Client: The target is a bacterial SiaB family protein kinase, with this sequence: MISKNADLFALQQTLSQLDVMLCFNGSLTRTIIEELGLAIRKHLEEEAAEKSVVFDVFSIYIEQVQNIRHYAQRFAETAPEEFPRLNNAIIVIKQNGERYTVSSGNLVMHDDVAALAAHIDHIKSLDEKELRRFYKETLKKPRDLIVNGNGGAGLGLISMARLVKEPLYYSMQPIDDTHTFFTLAATL

The starting minibinder is: RIRELPLDGNFSKEDVKLYFRIFYRFFSKFGNKEVLKEIKKTFDKLIEEGIYNIRIIFVFEED

Predicted complex (target, then binder):
Amino acid sequence: MISKNADLFALQQTLSQLDVMLCFNGSLTRTIIEELGLAIRKHLEEEAAEKSVVFDVFSIYIEQVQNIRHYAQRFAETAPEEFPRLNNAIIVIKQNGERYTVSSGNLVMHDDVAALAAHIDHIKSLDEKELRRFYKETLKKPRDLIVNGNGGAGLGLISMARLVKEPLYYSMQPIDDTHTFFTLAATL
Amino acid sequence: RIRELPLDGNFSKEDVKLYFRIFYRFFSKFGNKEVLKEIKKTFDKLIEEGIYNIRIIFVFEED
């Protein structure tokens, strides 16, 4: 039987092998979002990262946690037993030299997988000029702000796509009969 | 270069306060203090008027 200390050592080694500088796993409370964001900024500044890198890493972090919170909030009133699982996330920031990858993982309902994947695939198909146009067009759209679902029309995914040095990466891993583990990675 | 951090949503009062604190604490190092003061007035007004059906876009301009 593997001891609990051996499990933690294996985790630490895995994080090191993946060049993880920061990993958070837990509930995305407002306090966590704020303080983790500040910790990310301070860590990058201590490593003398360029101001643009600090801003871009932080921006992607905020957009990813906002997407997760916004999605989970769909269920706060209609399926409150689902909310804690859906508002739980893993956030990983990797650094290899000057290259940063900001990744998140959270649960989504199976019913939302196809629309989310299609939205990300559409954004990934756009070049820089098309992304700028799509961003500006999305800004002009009036928004029905009674949000009863993850509309997927948010500016955050477009904004992240405009910042990254390679296409956004996502994965969909079914976990059980109703939930899929969704991951999103943005590399600067 | 202009950098933008867009936030969409029907924000609660606590969400507006959250994003104001994040903006102030994170961006105060990069921004003009007079601009930050005007942004605070705007957030305070939104909170006072109960206006949370908004789109918040943080803008940062590089030299």

Consultant: Every structure and outcome here is computed, and none has been measured.

Client: What happens in the first trial, with R3F, L7A, F30G and R55Q in the binder?

Consultant: It badly underperforms the starting design in silico. No reliable binding arrangement emerges, so only the old contacts offer clues. Binder R3 forms a salt bridge with target D56, F30 rests against target K51, and R55 hydrogen-bonds to the backbone of target L139, while L7 only grazes the surface. Any of these losses could contribute. The start remains the working design.

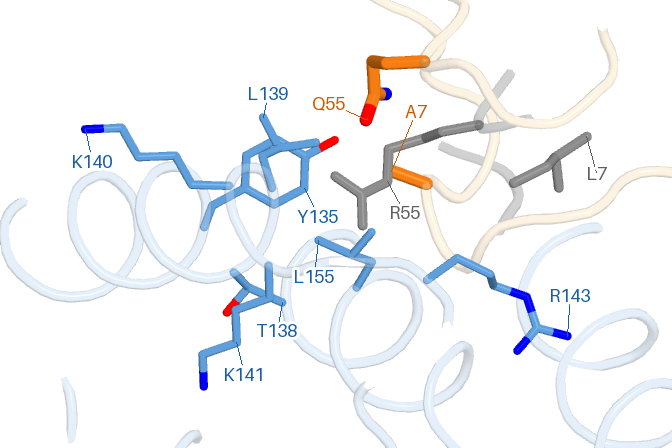
R55Q and L7A near target Y135, L139, R143 and L155, with old side chains gray, new ones orange and target residues blue. Here and below, any dashes link polar atoms that lie close in one sampled model; some don't hold up in repeat predictions, and the text doesn't count them.

Client: What about Y19S, in the binder's helix?

Consultant: This swap is predicted to diminish binding sharply, again without a dependable placement on the target. The tyrosine lies against target Q66 and hydrogen-bonds to it. Serine keeps a hydroxyl but probably lacks the reach and bulk to substitute, so Y19 stays.

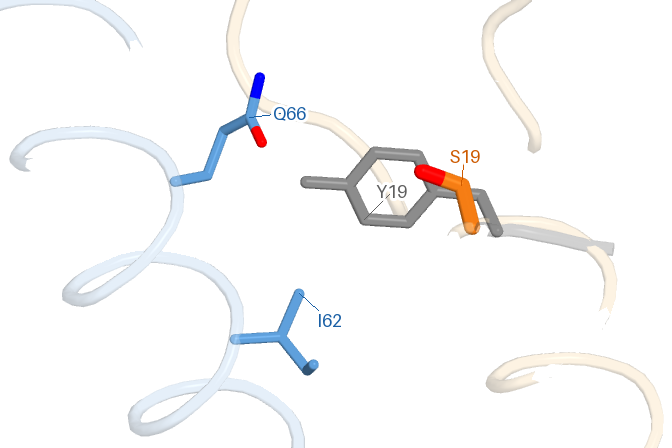
Y19S laid onto the earlier design's pose, beside target I62 and Q66.

Client: And I22L, one turn further along?

Consultant: It outperforms the start in silico by a wide margin and becomes the working design. Isoleucine touches target E34, F58 and I62. Leucine keeps the first two and trades I62 for G37 and L38. It branches farther from the backbone, which plausibly lets it settle into the space left by the target's glycine, and it also favors a helix more than isoleucine does.

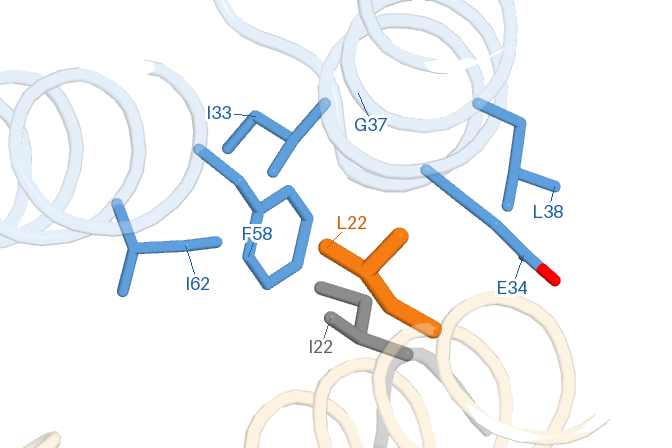
I22L among target I33, E34, G37, L38, F58 and I62.

Client: How do P6I and L18M fare together?

Consultant: A large boost in binding is predicted, and both join the working design. In the binder's first strand, P6 touches target E63 and S159. Isoleucine instead meets Y135 and L155 and makes a backbone hydrogen bond to Q66, perhaps because it restores the amide hydrogen that proline lacks. In the helix, M18 keeps leucine's contacts with target R30, I33 and E34. The larger visible change is at position 6, but neither swap is tested alone.

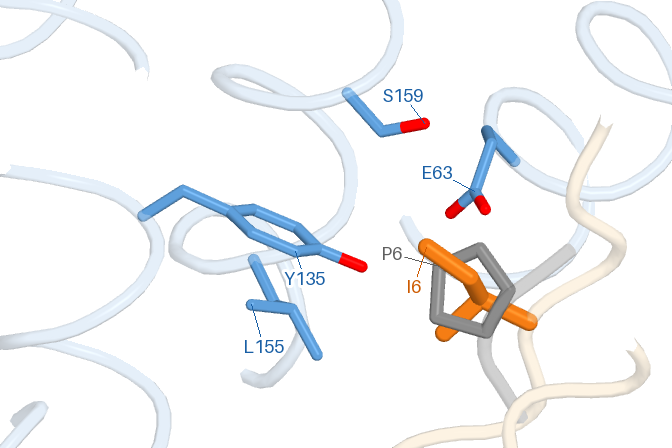
P6I with target E63, Y135, L155 and S159.

Client: What do K29Y and E62L do?

Consultant: Predicted binding is essentially unchanged, and neither is carried forward from this trial. Late in the binder's helix, K29 touches target R41, and tyrosine extends that to E45, K51 and V54. Near the binder's tail, E62 only skims target S52, whereas leucine lies against S52 and F55. A few contacts elsewhere disappear, which may offset the additions.

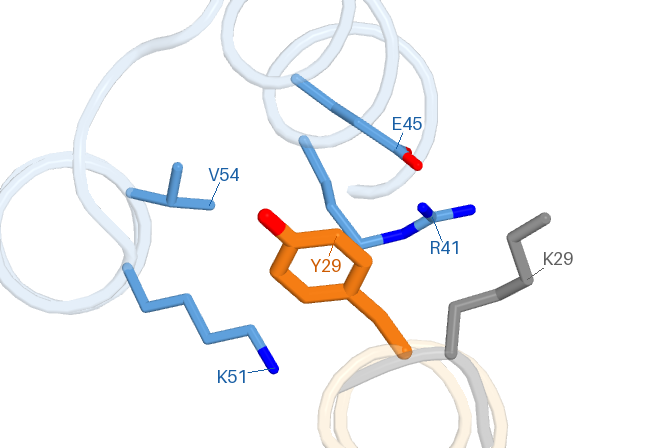
K29Y with target R41, E45, K51 and V54.

Client: Suppose the swaps are K29E, I54V, I57V and E62L?

Consultant: That set outperforms the working design in silico, and all four are kept. Glutamate at 29 replaces a positive charge beside target R41 with a salt bridge. In the binder's second strand, V54 preserves a backbone hydrogen bond to target R143, and V57 stays as marginal as the isoleucine. Binder L62 contacts target S52. The charge reversal is an appealing explanation, though this trial cannot separate it from the others.

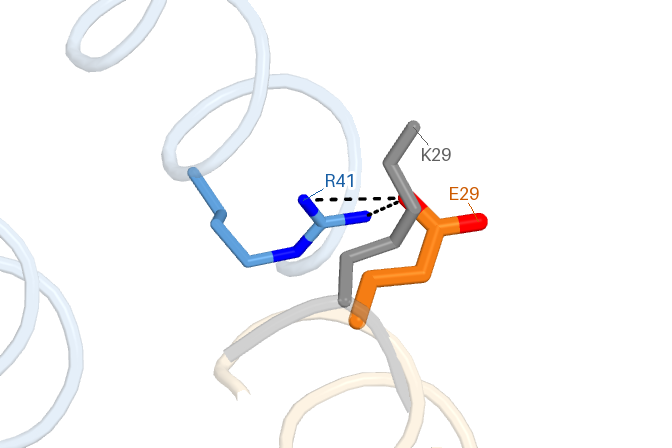
K29E beside target R41.

Client: How about L5P with L22A?

Consultant: The pair is predicted to diminish binding greatly, so the working design stands. Binder L5 reaches from the first strand to target F55, F58, S59 and I62, but proline retains only F55. Binder L22 spans target I33, E34, G37, L38 and F58, but alanine retains only E34. Both swaps withdraw from the same hydrophobic patch, and proline may also distort the strand.

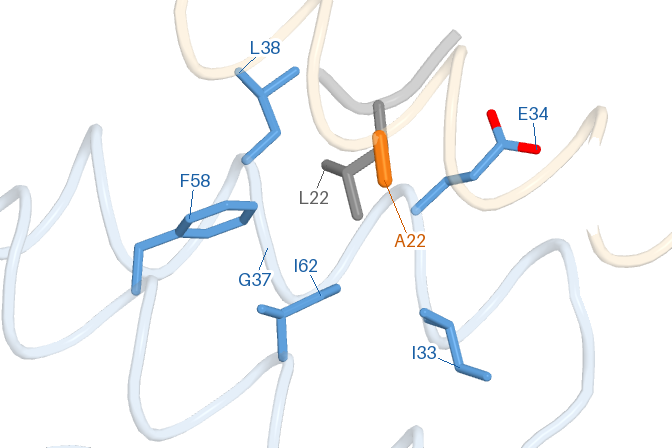
L22A with target I33, E34, G37, L38, F58 and I62.

Client: What comes of F11W and V54A?

Consultant: They underperform in silico and are dropped. In the loop before the binder's helix, F11 touches target Q66 and H70, and tryptophan adds R69 and Q73. Meanwhile, alanine at binder position 54 loses the backbone hydrogen bond to target R143. Alanine is a poorer strand former than valine, so the strand may shift, but the bulkier ring could also be responsible.

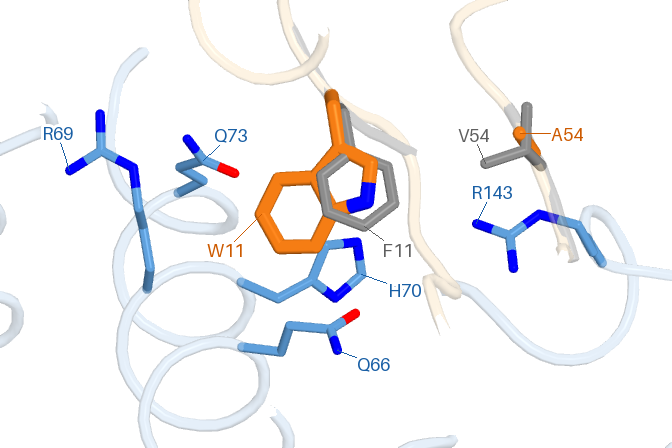
F11W and V54A with target Q66, R69, H70, Q73 and R143.

Client: And L22Y alone?

Consultant: Predicted binding falls steeply, and leucine stays. Tyrosine keeps most of leucine's contacts, giving up target I33 and reaching Y61 and I62. However, binder L5 loses target S59 and I62, and binder D8 loses its backbone hydrogen bond to Q66. The ring probably takes up too much room and displaces the first strand.

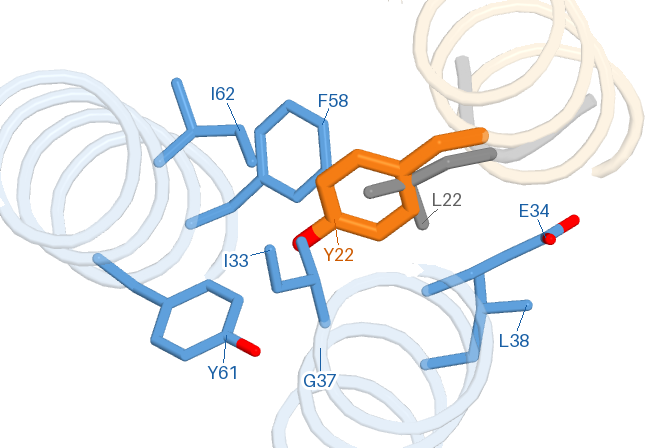
L22Y among target I33, G37, L38, F58, Y61 and I62.

Client: What does R55F do in the binder's second strand?

Consultant: It falls far short of the working design in silico and is set aside. The arginine sits near target R143, a like charge, but it also hydrogen-bonds to the backbone of target T138 and K141. Phenylalanine still touches target L139, R143 and L155, yet cannot make those bonds. They appear to be worth more than any relief from repulsion.

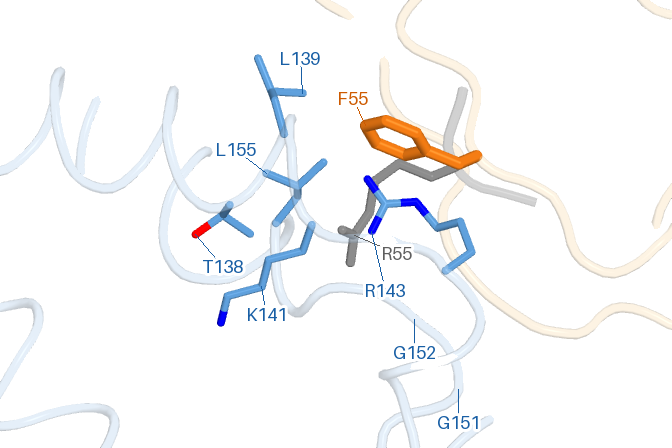
R55F with target T138, L139, K141, R143 and L155.

Client: What is the outcome for L5A and D8F?

Consultant: They are predicted to diminish binding severely, so neither is adopted. Alanine at binder position 5 keeps only target F55, as proline does. Further along the strand, phenylalanine at 8 retains the backbone bond to target Q66 and touches I146 and L155, but forfeits aspartate's salt bridge with R143. A hydrophobic anchor and a charge pair go at once, and their shares are unclear.

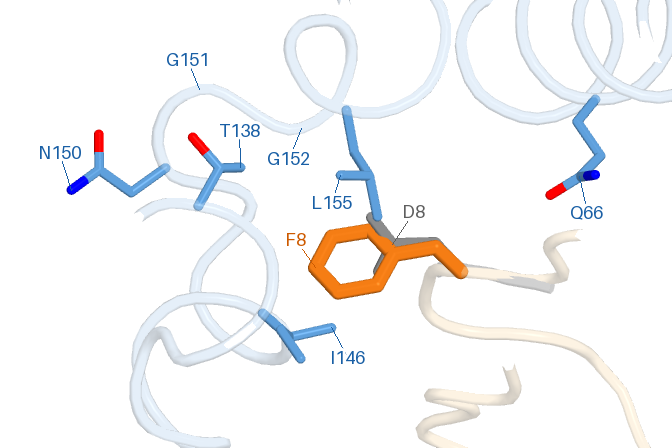
D8F with target Q66, I146, G152 and L155.

Client: And D8Y by itself?

Consultant: This underperforms in silico, so aspartate remains. Tyrosine gains hydrogen bonds to target N67 and H70 and contacts with V147 and G156. But the salt bridge to R143 goes, and binder F11 loses Q66 and H70, which the tyrosine now occupies. Both rings tried here lose that bridge, suggesting that a small acid suits the site better.

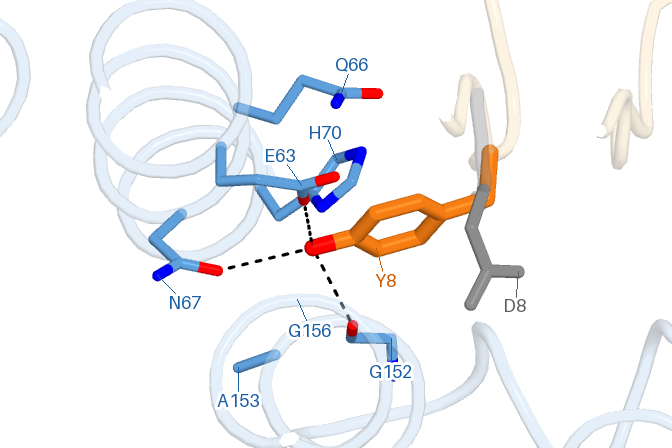
D8Y with target Q66, N67, H70, G152 and G156.

Client: How do E4I and E29Q compare with the working design?

Consultant: Binding is predicted to diminish, and both glutamates stay. In the binder's first strand, E4 hydrogen-bonds to target Y135 and pairs with R162, whereas isoleucine merely touches Y135. Glutamine at 29 still rests against target R41 but has no charge to pair with it. The result fits a preference for acids near these arginines, without showing which matters more.

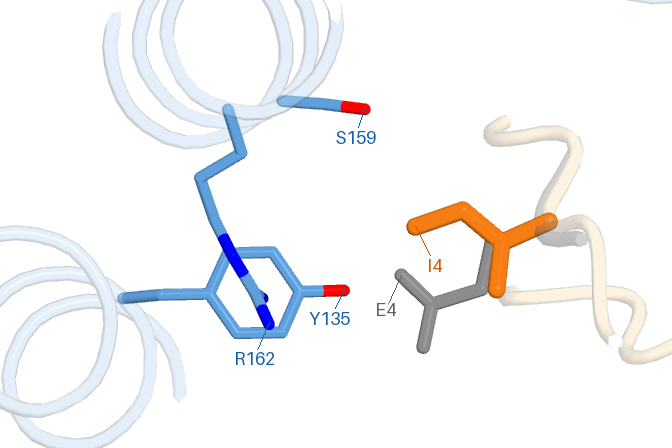
E4I with target Y135, S159 and R162.

Client: What about R3E, G9P, Y19R and R21E?

Consultant: Together they underperform drastically in silico, with no trustworthy complex predicted, and are discarded. Binder R3 and R21 pair with target D56 and E34 respectively, so the reversals would put acid against acid. Binder Y19 gives up the ring that lies against target Q66, and proline restricts the backbone at G9, which has little contact. The blame cannot be assigned to one swap.

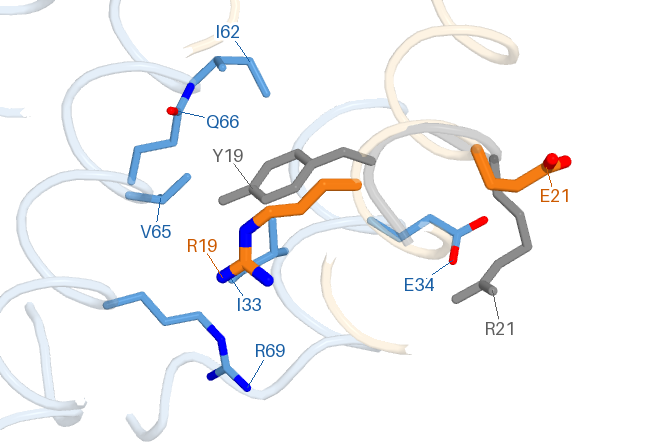
Y19R and R21E laid onto the earlier design's pose, near target E34, I62, Q66 and R69.

Client: And Y19M?

Consultant: It is predicted to diminish binding, so tyrosine is retained. Methionine keeps the contact with target Q66 and adds I62, while binder L5 loses target I62 and M18 loses E34. Those shifts do not clearly explain the result, though a rigid ring may support its neighbors better than a flexible chain.

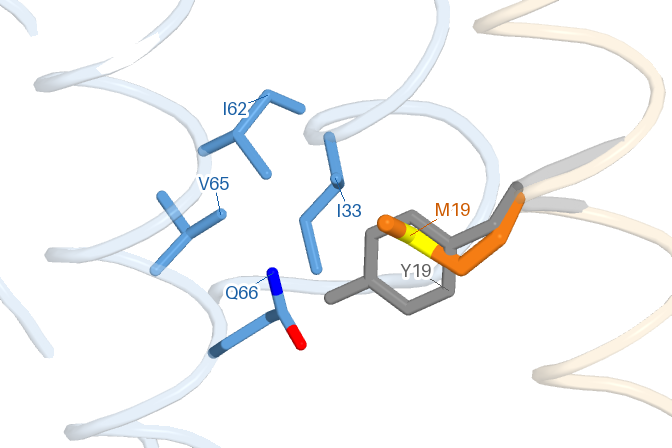
Y19M with target I33, I62, V65 and Q66.

Client: Which design is best overall?

Consultant: The one carrying P6I, L18M, I22L, K29E, I54V, I57V and E62L. It far outperforms the start in silico, and its interface is predicted with confidence. Its sequence is: RIRELILDGNFSKEDVKMYFRLFYRFFSEFGNKEVLKEIKKTFDKLIEEGIYNVRIVFVFELD

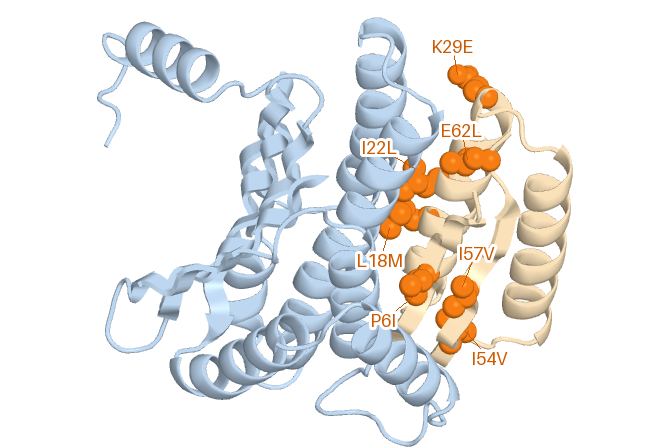
The whole final complex, with the target pale blue, the binder pale orange and side chains that differ from the start as orange spheres.

Client: So what does this target want from a binder?

Consultant: The predictions favor a well-fitted hydrophobic center around target F55, F58 and I62, supplied by binder L5, L22, F23 and F26. The clearest evidence is at 22, where leucine beats both isoleucine and tyrosine. They also favor tyrosine at 19 beside target Q66, and arginine at 55 to bond with the target's backbone. Isoleucine at 6, against target Y135 and L155, looks useful, although it arrives together with M18.

Around that center, the models favor complementary charges: binder E4, D8 and E29 facing target R162, R143 and R41, and binder R3 and R21 facing target D56 and E34. Most of that evidence comes from combined swaps. The predictions argue against shrinking positions 5 and 22, reversing paired charges, and placing aromatic rings at 8, 22 or 55, even where a ring touches more of the target.